The target is Protein yippee-like, from leotiomyceta.

Target sequence: MGLQYPEYLDDHPDVFACNHCKAHFAYLKDIISQNFRGQHGKAFLFHRVANFELSEPTERNMTTGRHIVRDVMCKGCHRTVGWKYDKAYETSEKYKEGKFILEQELLVHIKDPSKFCQQ

Starting binder sequence: SLEELKKIEKEAKKYDNFEDFLKFARKKLKEFKEEGKSESEIVQLKVVMIDVFEENPDKYGDNEDKLMYALNQ

Here is the predicted structure of the unmutated complex.
């Protein structure tokens, strides 16, 4: 698949976007859980995200154990907005592997993304 | 438990069409809630269903919205 710039998530209402550059990251419907916490307070677990770049993997000691994660950065402005779980060492946490955390404070909620494309 | 989730995953893979898969997913979610499973266990069940769905696009088609709606009821 070739690169697409920018990817607009306009097939459904309720999109989360970068609070700085407004790149679209994820639909509300794709939230798995709202009961996560990051450095900026509440965070959402998503099963898929768009318009991101990933850092090199790093090991983190989290409250739920050791993980290998990559920072998730906005493709538009390069700000870190969350992380992706590459590996969870605790068996009970392995369901997170391949899933994305986006931090609520770094997002804005767009209810009708189709209107965003018009002036 | 992890063992329980592995059995559910195996059973979920047996369904060859989306409607039967979705009925199974709803049933298991209801059972977990009635049994008083933790929120973490319910999230794990949701991930099992999402992963099985995504691994089998030829069986389940373009029905992700219906699945996510059902899981997030």
């Amino acid at each position: 698949m070739g690169l697409q710039y920018p990817e607009y998530l306009d097939d459904h209402p309720d999109v989360f976007a970068c609070n700085h550059c407004k790149a679209h990251f994820a639909y509300l419907k794709d939230i798995i859980s709202q009961n996560f916490r990051g450095q900026h307070g509440k965070a959402f677990l998503f099963h898929r995200v768009a318009n991101f770049e990933l850092s090199e993997p790093t090991e983190r000691n989290m409250t739920t154990g050791r993980h290998i994660v990559r920072d998730v950065m906005c493709k538009g402005c390069h700000r870190t907005v969350g992380w992706k779980y590459d590996k969870a060492y605790e068996t009970s946490e392995k369901y997170k592997e391949g899933k994305f955390i986006l931090e609520q404070e770094l997002l804005v909620h767009i209810k009708d993304p189709s209107k965003f494309c018009q002036q | 438990s992890l063992e329980e989730l592995k059995k559910i995953e195996k059973e979920a893979k047996k369904y060859d069409n989306f409607e039967d898969f979705l009925k199974f997913a709803r049933k298991k979610l209801k059972e977990f809630k009635e049994e008083g499973k933790s929120e973490s266990e319910i999230v794990q069940l949701k991930v099992v269903m999402i992963d099985v769905f995504e691994e089998n696009p030829d069986k389940y088609g373009d029905n992700e919205d219906k699945l996510m709606y059902a899981l997030n009821q």

All structures and effects on binding described here come from computational prediction, not from laboratory measurement.

## Variant 1: I50N

I50N replaces a hydrophobic residue in binder helix 3 with a polar one. Ile50 has no assignable contacts, because the starting design, the first incumbent, cannot be placed reliably on the target. One would expect this variant to bind more weakly than the incumbent. Its placement is also uncertain, so contacts offer no explanation, and the mutation is dropped.

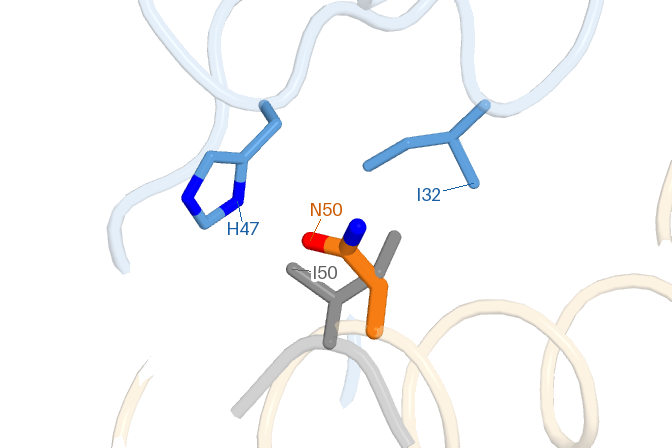
I50N near target Ile32 and His47, with the old side chain gray, the new one orange and target residues blue. Here and below, any dashes link polar atoms that lie close in one sampled model; the text goes by what most predictions agree on, which may be fewer bonds.

## Variant 2: E64K

E64K reverses a charge in binder helix 4, where Glu64 likewise has no defined partners. With E64K in place, the binder is predicted to underperform the incumbent. The complex remains ill defined, leaving the cause unclear, and Glu64 stays.

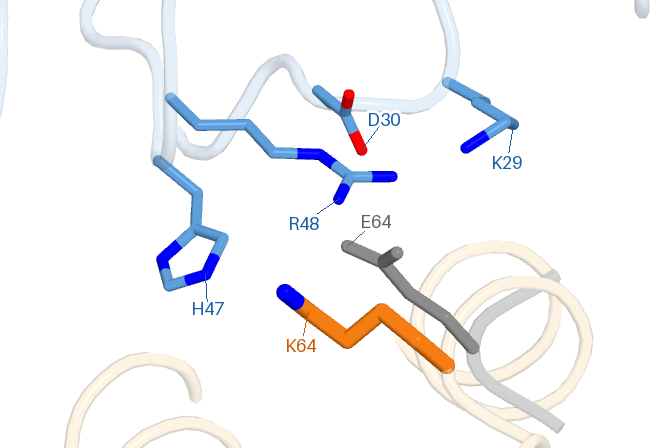
E64K with target Lys29, Asp30, His47 and Arg48.

## Variant 3: D65S

D65S exchanges Asp65, a helix 4 residue without established contacts, for a small, neutral one. Of the two designs, the better predicted binder is the variant. The binder now settles into a defined position, where Ser65 hydrogen-bonds to target His12 and Lys29 and rests against the latter. A compact hydroxyl group probably fits here better than a carboxylate, which is costly to strip of water. D65S is carried forward.

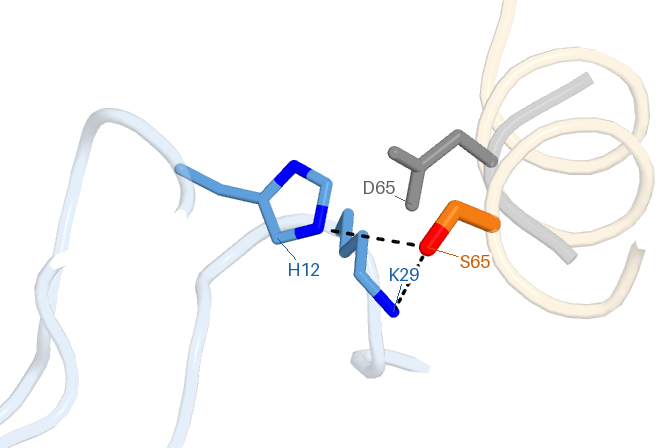
D65S with target His12 and Lys29.

## Variant 4: S65M

S65M puts a long, nonpolar side chain in place of the serine that hydrogen-bonds to target His12 and Lys29. Predicted affinity is far lower than the incumbent's, and the binder loses its defined position. Methionine lacks the hydroxyl and may be too large for the site. Ser65 is retained.

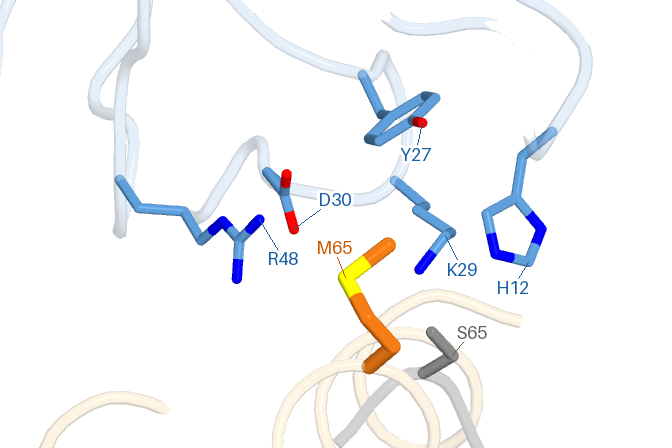
S65M with target His12, Tyr27, Lys29, Asp30 and Arg48.

## Variant 5: E39F

E39F introduces an aromatic ring into binder helix 3, where Glu39 only grazes target Asn35. One would expect the variant to bind much more weakly than the incumbent. No reliable complex emerges. Losing so marginal a contact hardly explains this, although a bulky hydrophobic ring may suit this polar edge poorly. The mutation is discarded.

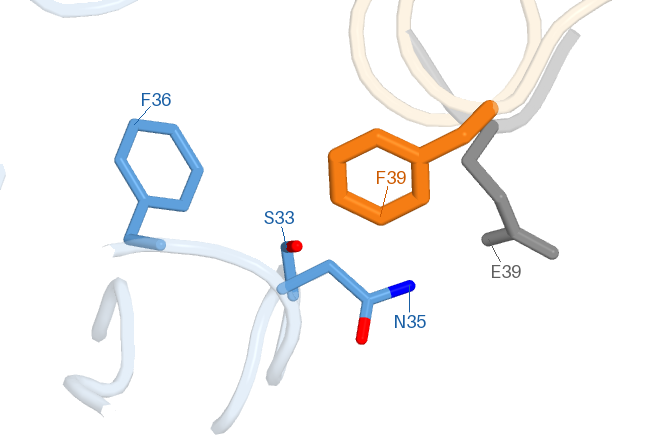
E39F with target Ser33, Asn35 and Phe36.

## Variant 6: I50L

I50L substitutes an isomer for binder Ile50, which in the incumbent lies against target Ile32 and His47. With leucine in place, the binder is predicted to underperform the incumbent. Leu50 touches the same residues, so the difference may lie in how closely isoleucine's branched shape fits them. Ile50 stays.

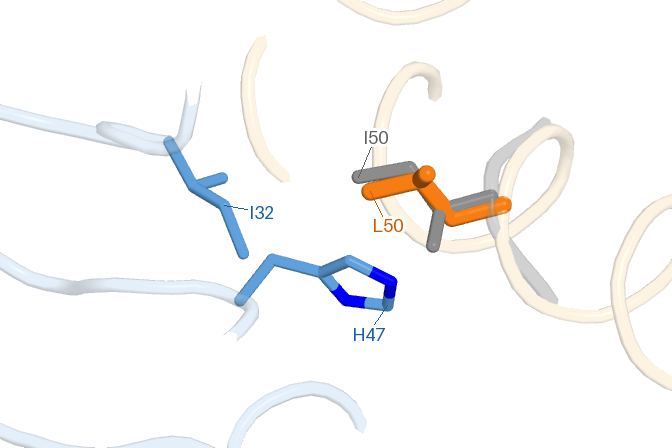
I50L with target Ile32 and His47.

## Variant 7: V47L

V47L adds a carbon to Val47, which sits in binder helix 3 against target Ile32, Tyr95 and Lys99. The incumbent is by far the better predicted binder of the two. The variant has no dependable binding geometry, suggesting that this largely hydrophobic site has little room for a longer side chain. Val47 is kept.

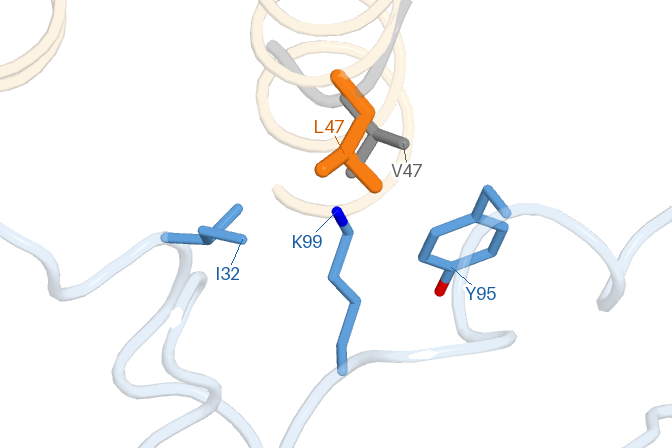
V47L with target Ile32, Tyr95 and Lys99.

## Variant 8: M68H

M68H places an imidazole ring in binder helix 4, where Met68 lies across target Lys29, Asp30 and His47. Predicted affinity falls far below the incumbent's, and the placement becomes uncertain. A rigid, polar ring probably cannot follow this surface as flexible methionine does. The incumbent is unchanged.

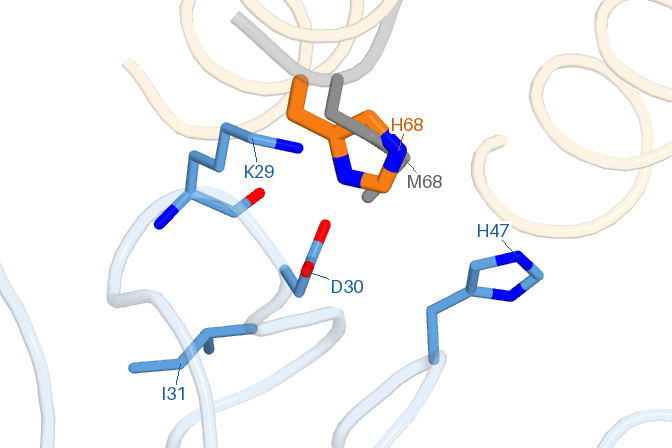
M68H with target Lys29, Asp30, Ile31 and His47.

## Variant 9: E39A+D51Y+E54L+E64D

This variant alters four acidic binder residues. In helix 3, Glu39 brushes target Asn35, Asp51 forms a salt bridge with target Lys99, and Glu54 hydrogen-bonds to target His47. In helix 4, Glu64 engages the target's His47 by a hydrogen bond and its Arg48 by a salt bridge, while lying near the like-charged Asp30.

One would expect much weaker binding than with the incumbent. The model finds no reliable arrangement. Removing or shortening the acidic partners of this basic surface is a plausible cause, but no single mutation can be blamed, and none is kept.

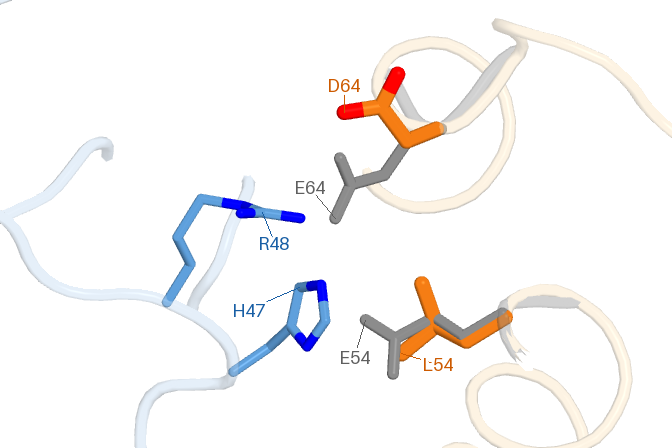
E64D and E54L with target His47 and Arg48, the variant laid onto the earlier design's pose.

## Variant 10: E54S+E64K+S65K+Y69D

These mutations change binder Glu54 and Glu64, both hydrogen-bonded to target His47, and binder Ser65 and Tyr69, which both hydrogen-bond to target His12 and touch Lys29. With all four in place, the binder is predicted to underperform the incumbent by a wide margin. Its position is undefined. The new lysines may be repelled by target Lys29 and Arg48, though their effects cannot be separated from the others. The set is dropped.

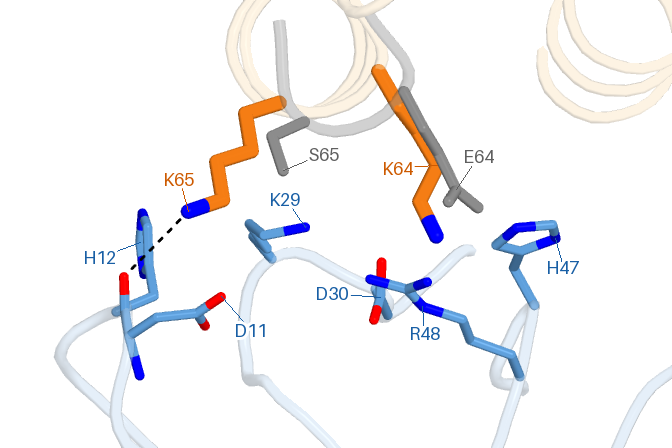
E64K and S65K with target Asp11, His12, Lys29, Asp30, His47 and Arg48.

## Variant 11: K46R+V47G+E64F+S65A

In the incumbent, Lys46 of helix 3 makes only glancing contact with target Ile32, and Val47 sits against target Ile32, Tyr95 and Lys99. Binder Glu64 and Ser65 supply polar bonds from helix 4. Between incumbent and variant, the prediction strongly favors the incumbent. The variant cannot be placed with confidence, perhaps because it gives up hydrophobic contact and polar bonds at once. Individual contributions are unresolved, and nothing is carried forward.

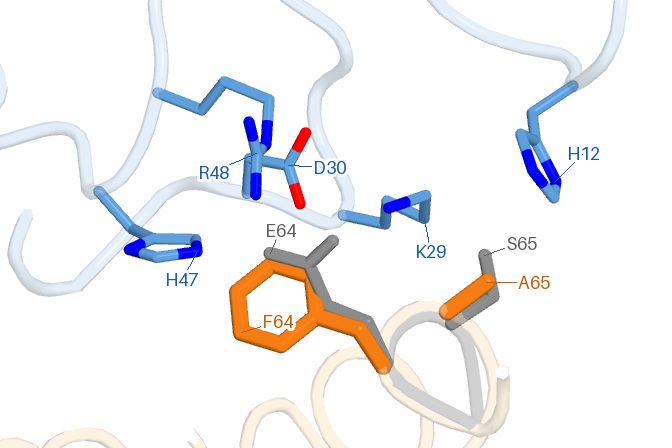
E64F and S65A with target His12, Lys29, Asp30, His47 and Arg48, the variant laid onto the earlier design's pose.

## Variant 12: E64K

E64K is now tested alone in the Ser65 background, where binder Glu64 bonds to target His47 and Arg48 but sits close to Asp30. Predicted affinity is far lower than the incumbent's, and the complex is no longer well defined. Any relief of repulsion from target Asp30 is apparently outweighed by replacing the Arg48 salt bridge with a like-charged pair. Glu64 stays.

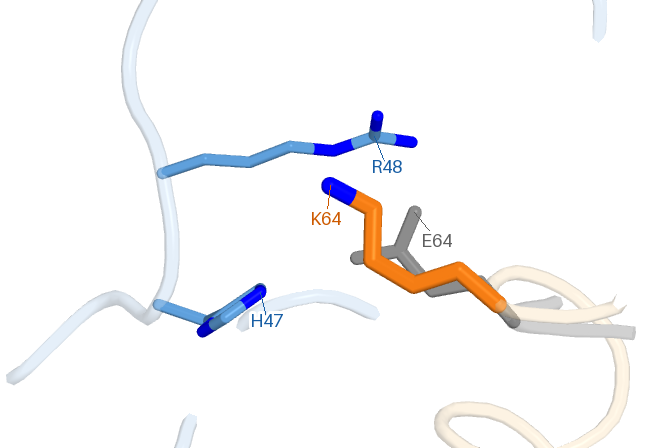
E64K with target His47 and Arg48.

## Variant 13: V43A

V43A trims Val43 in binder helix 3, which contacts target Ser33 and Tyr95. One would expect this variant to bind much more tightly than the incumbent.

Ala43 keeps only the Tyr95 contact, and binder Lys46 gains a hydrogen bond to the backbone of target Ile32. Meanwhile, binder Ile50 loses contact with that isoleucine, and the salt bridge from binder Asp51 to target Lys99 disappears. The smaller, helix-favoring alanine probably lets helix 3 seat more comfortably, which seems to matter more than the lost contacts. V43A joins the incumbent.

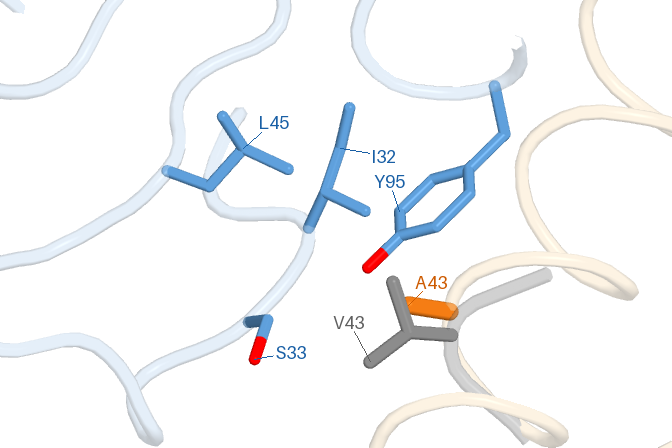
V43A with target Ile32, Ser33, Leu45 and Tyr95.

## Variant 14: A43L+E54S+M68D+N72K

In the incumbent, Ala43 touches target Tyr95, Glu54 hydrogen-bonds to target His47, and Met68 rests on target Asp30. Asn72, in binder helix 4, hydrogen-bonds to the target backbone at Lys29 and Ile31. With these mutations in place, the binder is predicted to fall far short of the incumbent, and it has no settled position. Crowding by Leu43 and repulsion between Asp68 and target Asp30 are plausible causes, but neither is isolated. All four are discarded.

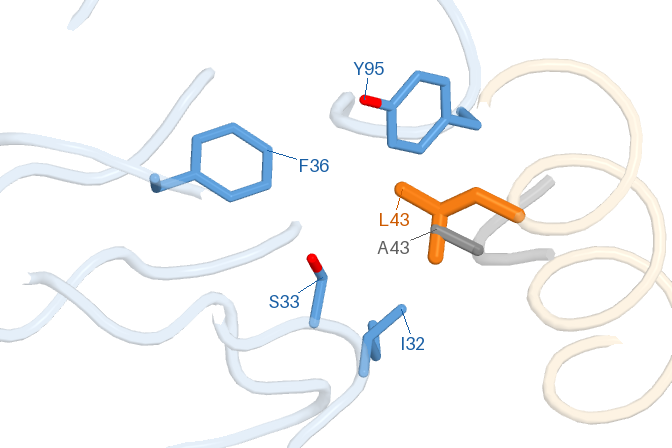
A43L with target Ile32, Ser33, Phe36 and Tyr95.

## Variant 15: N17T+E39D+P57E+N72Q

Binder Asn17, in a loop, and Pro57, in helix 3, make no persistent target contact. Binder Glu39 now hydrogen-bonds to target Ser33 and touches Asn35, while Asn72 bonds to the target backbone. Of the two designs, the variant is the better predicted binder.

Thr17 and Glu57 also lack steady contacts. Asp39 moves its hydrogen bond to target Asn35, and Gln72 keeps the backbone bonds while also lying against target Lys29. These adjustments may improve the fit, and removing a proline may steady the helix, but the credit cannot be divided. All four are carried forward.

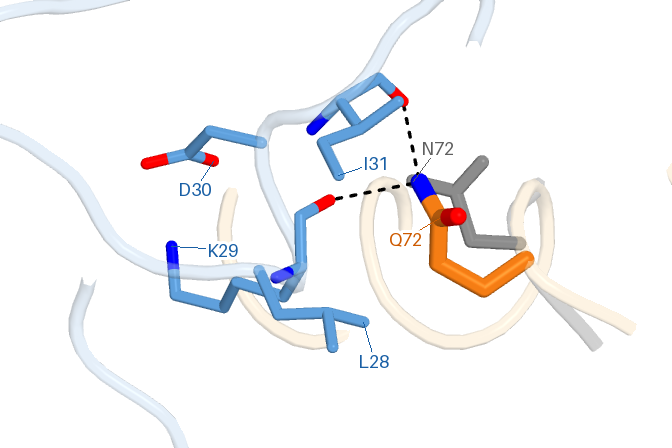
N72Q with target Leu28, Lys29, Asp30 and Ile31.

## Variant 16: V47L

V47L is revisited in the updated incumbent, where Val47 still contacts target Ile32, Tyr95 and Lys99. Predicted affinity is far lower than the incumbent's. Leu47 reaches the same residues, but binder Leu2, Ala43 and Glu54 lose their interactions with target Thr91, Tyr95 and Arg48, respectively. The extra bulk probably displaces the binder, consistent with the earlier leucine result. Val47 remains.

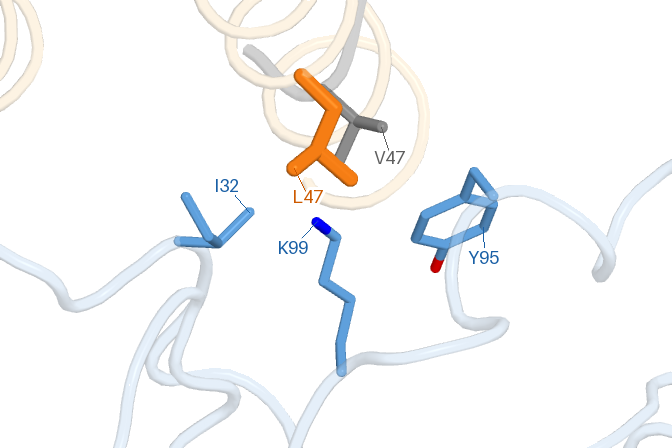
V47L with target Ile32, Tyr95 and Lys99.

## Variant 17: M68Q

M68Q substitutes a polar side chain of similar length for binder Met68, which spans target Lys29, Asp30 and His47. One would expect the variant to bind more weakly than the incumbent. Gln68 retains only the Lys29 contact, suggesting that nonpolar character matters here as well as flexibility. Met68 is kept.

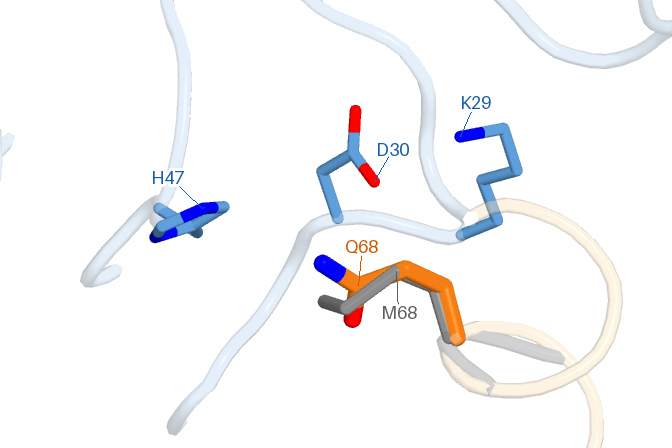
M68Q with target Lys29, Asp30 and His47.

## Final design and target preferences

The best design is variant 15, which carries N17T+E39D+V43A+P57E+D65S+N72Q. It has a confidently modelled interface and is predicted to bind far better than the starting design.

Final binder sequence: SLEELKKIEKEAKKYDTFEDFLKFARKKLKEFKEEGKSDSEIAQLKVVMIDVFEENEDKYGDNESKLMYALQQ

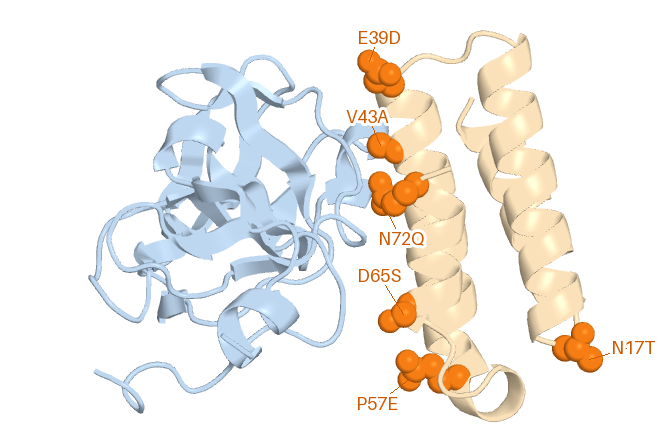
The final complex, with the target pale blue, the binder pale orange and side chains that differ from the start as orange spheres.

The predictions favor a binder that meets this target with helices 3 and 4. Against the target's Ile32, Tyr95 and Lys99 patch, they favor compact hydrophobic residues: alanine at binder position 43 and valine at 47. Isoleucine is preferred at 50, beside target His47. Binder Gln44 adds contact with target Tyr95, Lys46 bonds to the backbone of target Ile32, and Asp39 and Leu2 meet target Asn35 and Thr91.

On the polar side, the predictions favor glutamate at binder position 64, facing target His47 and Arg48, with a small hydroxyl-bearing residue at 65 and flexible, nonpolar methionine at 68. Binder Glu54 also engages target His47 and Arg48, Tyr69 meets target His12 and Lys29, and Gln72 bonds to the target backbone, although these three are never varied alone.

The predictions disfavor added bulk at binder positions 43 and 47, phenylalanine at 39, leucine or asparagine at 50, lysine at 64, aspartate or methionine at 65, and histidine or glutamine at 68.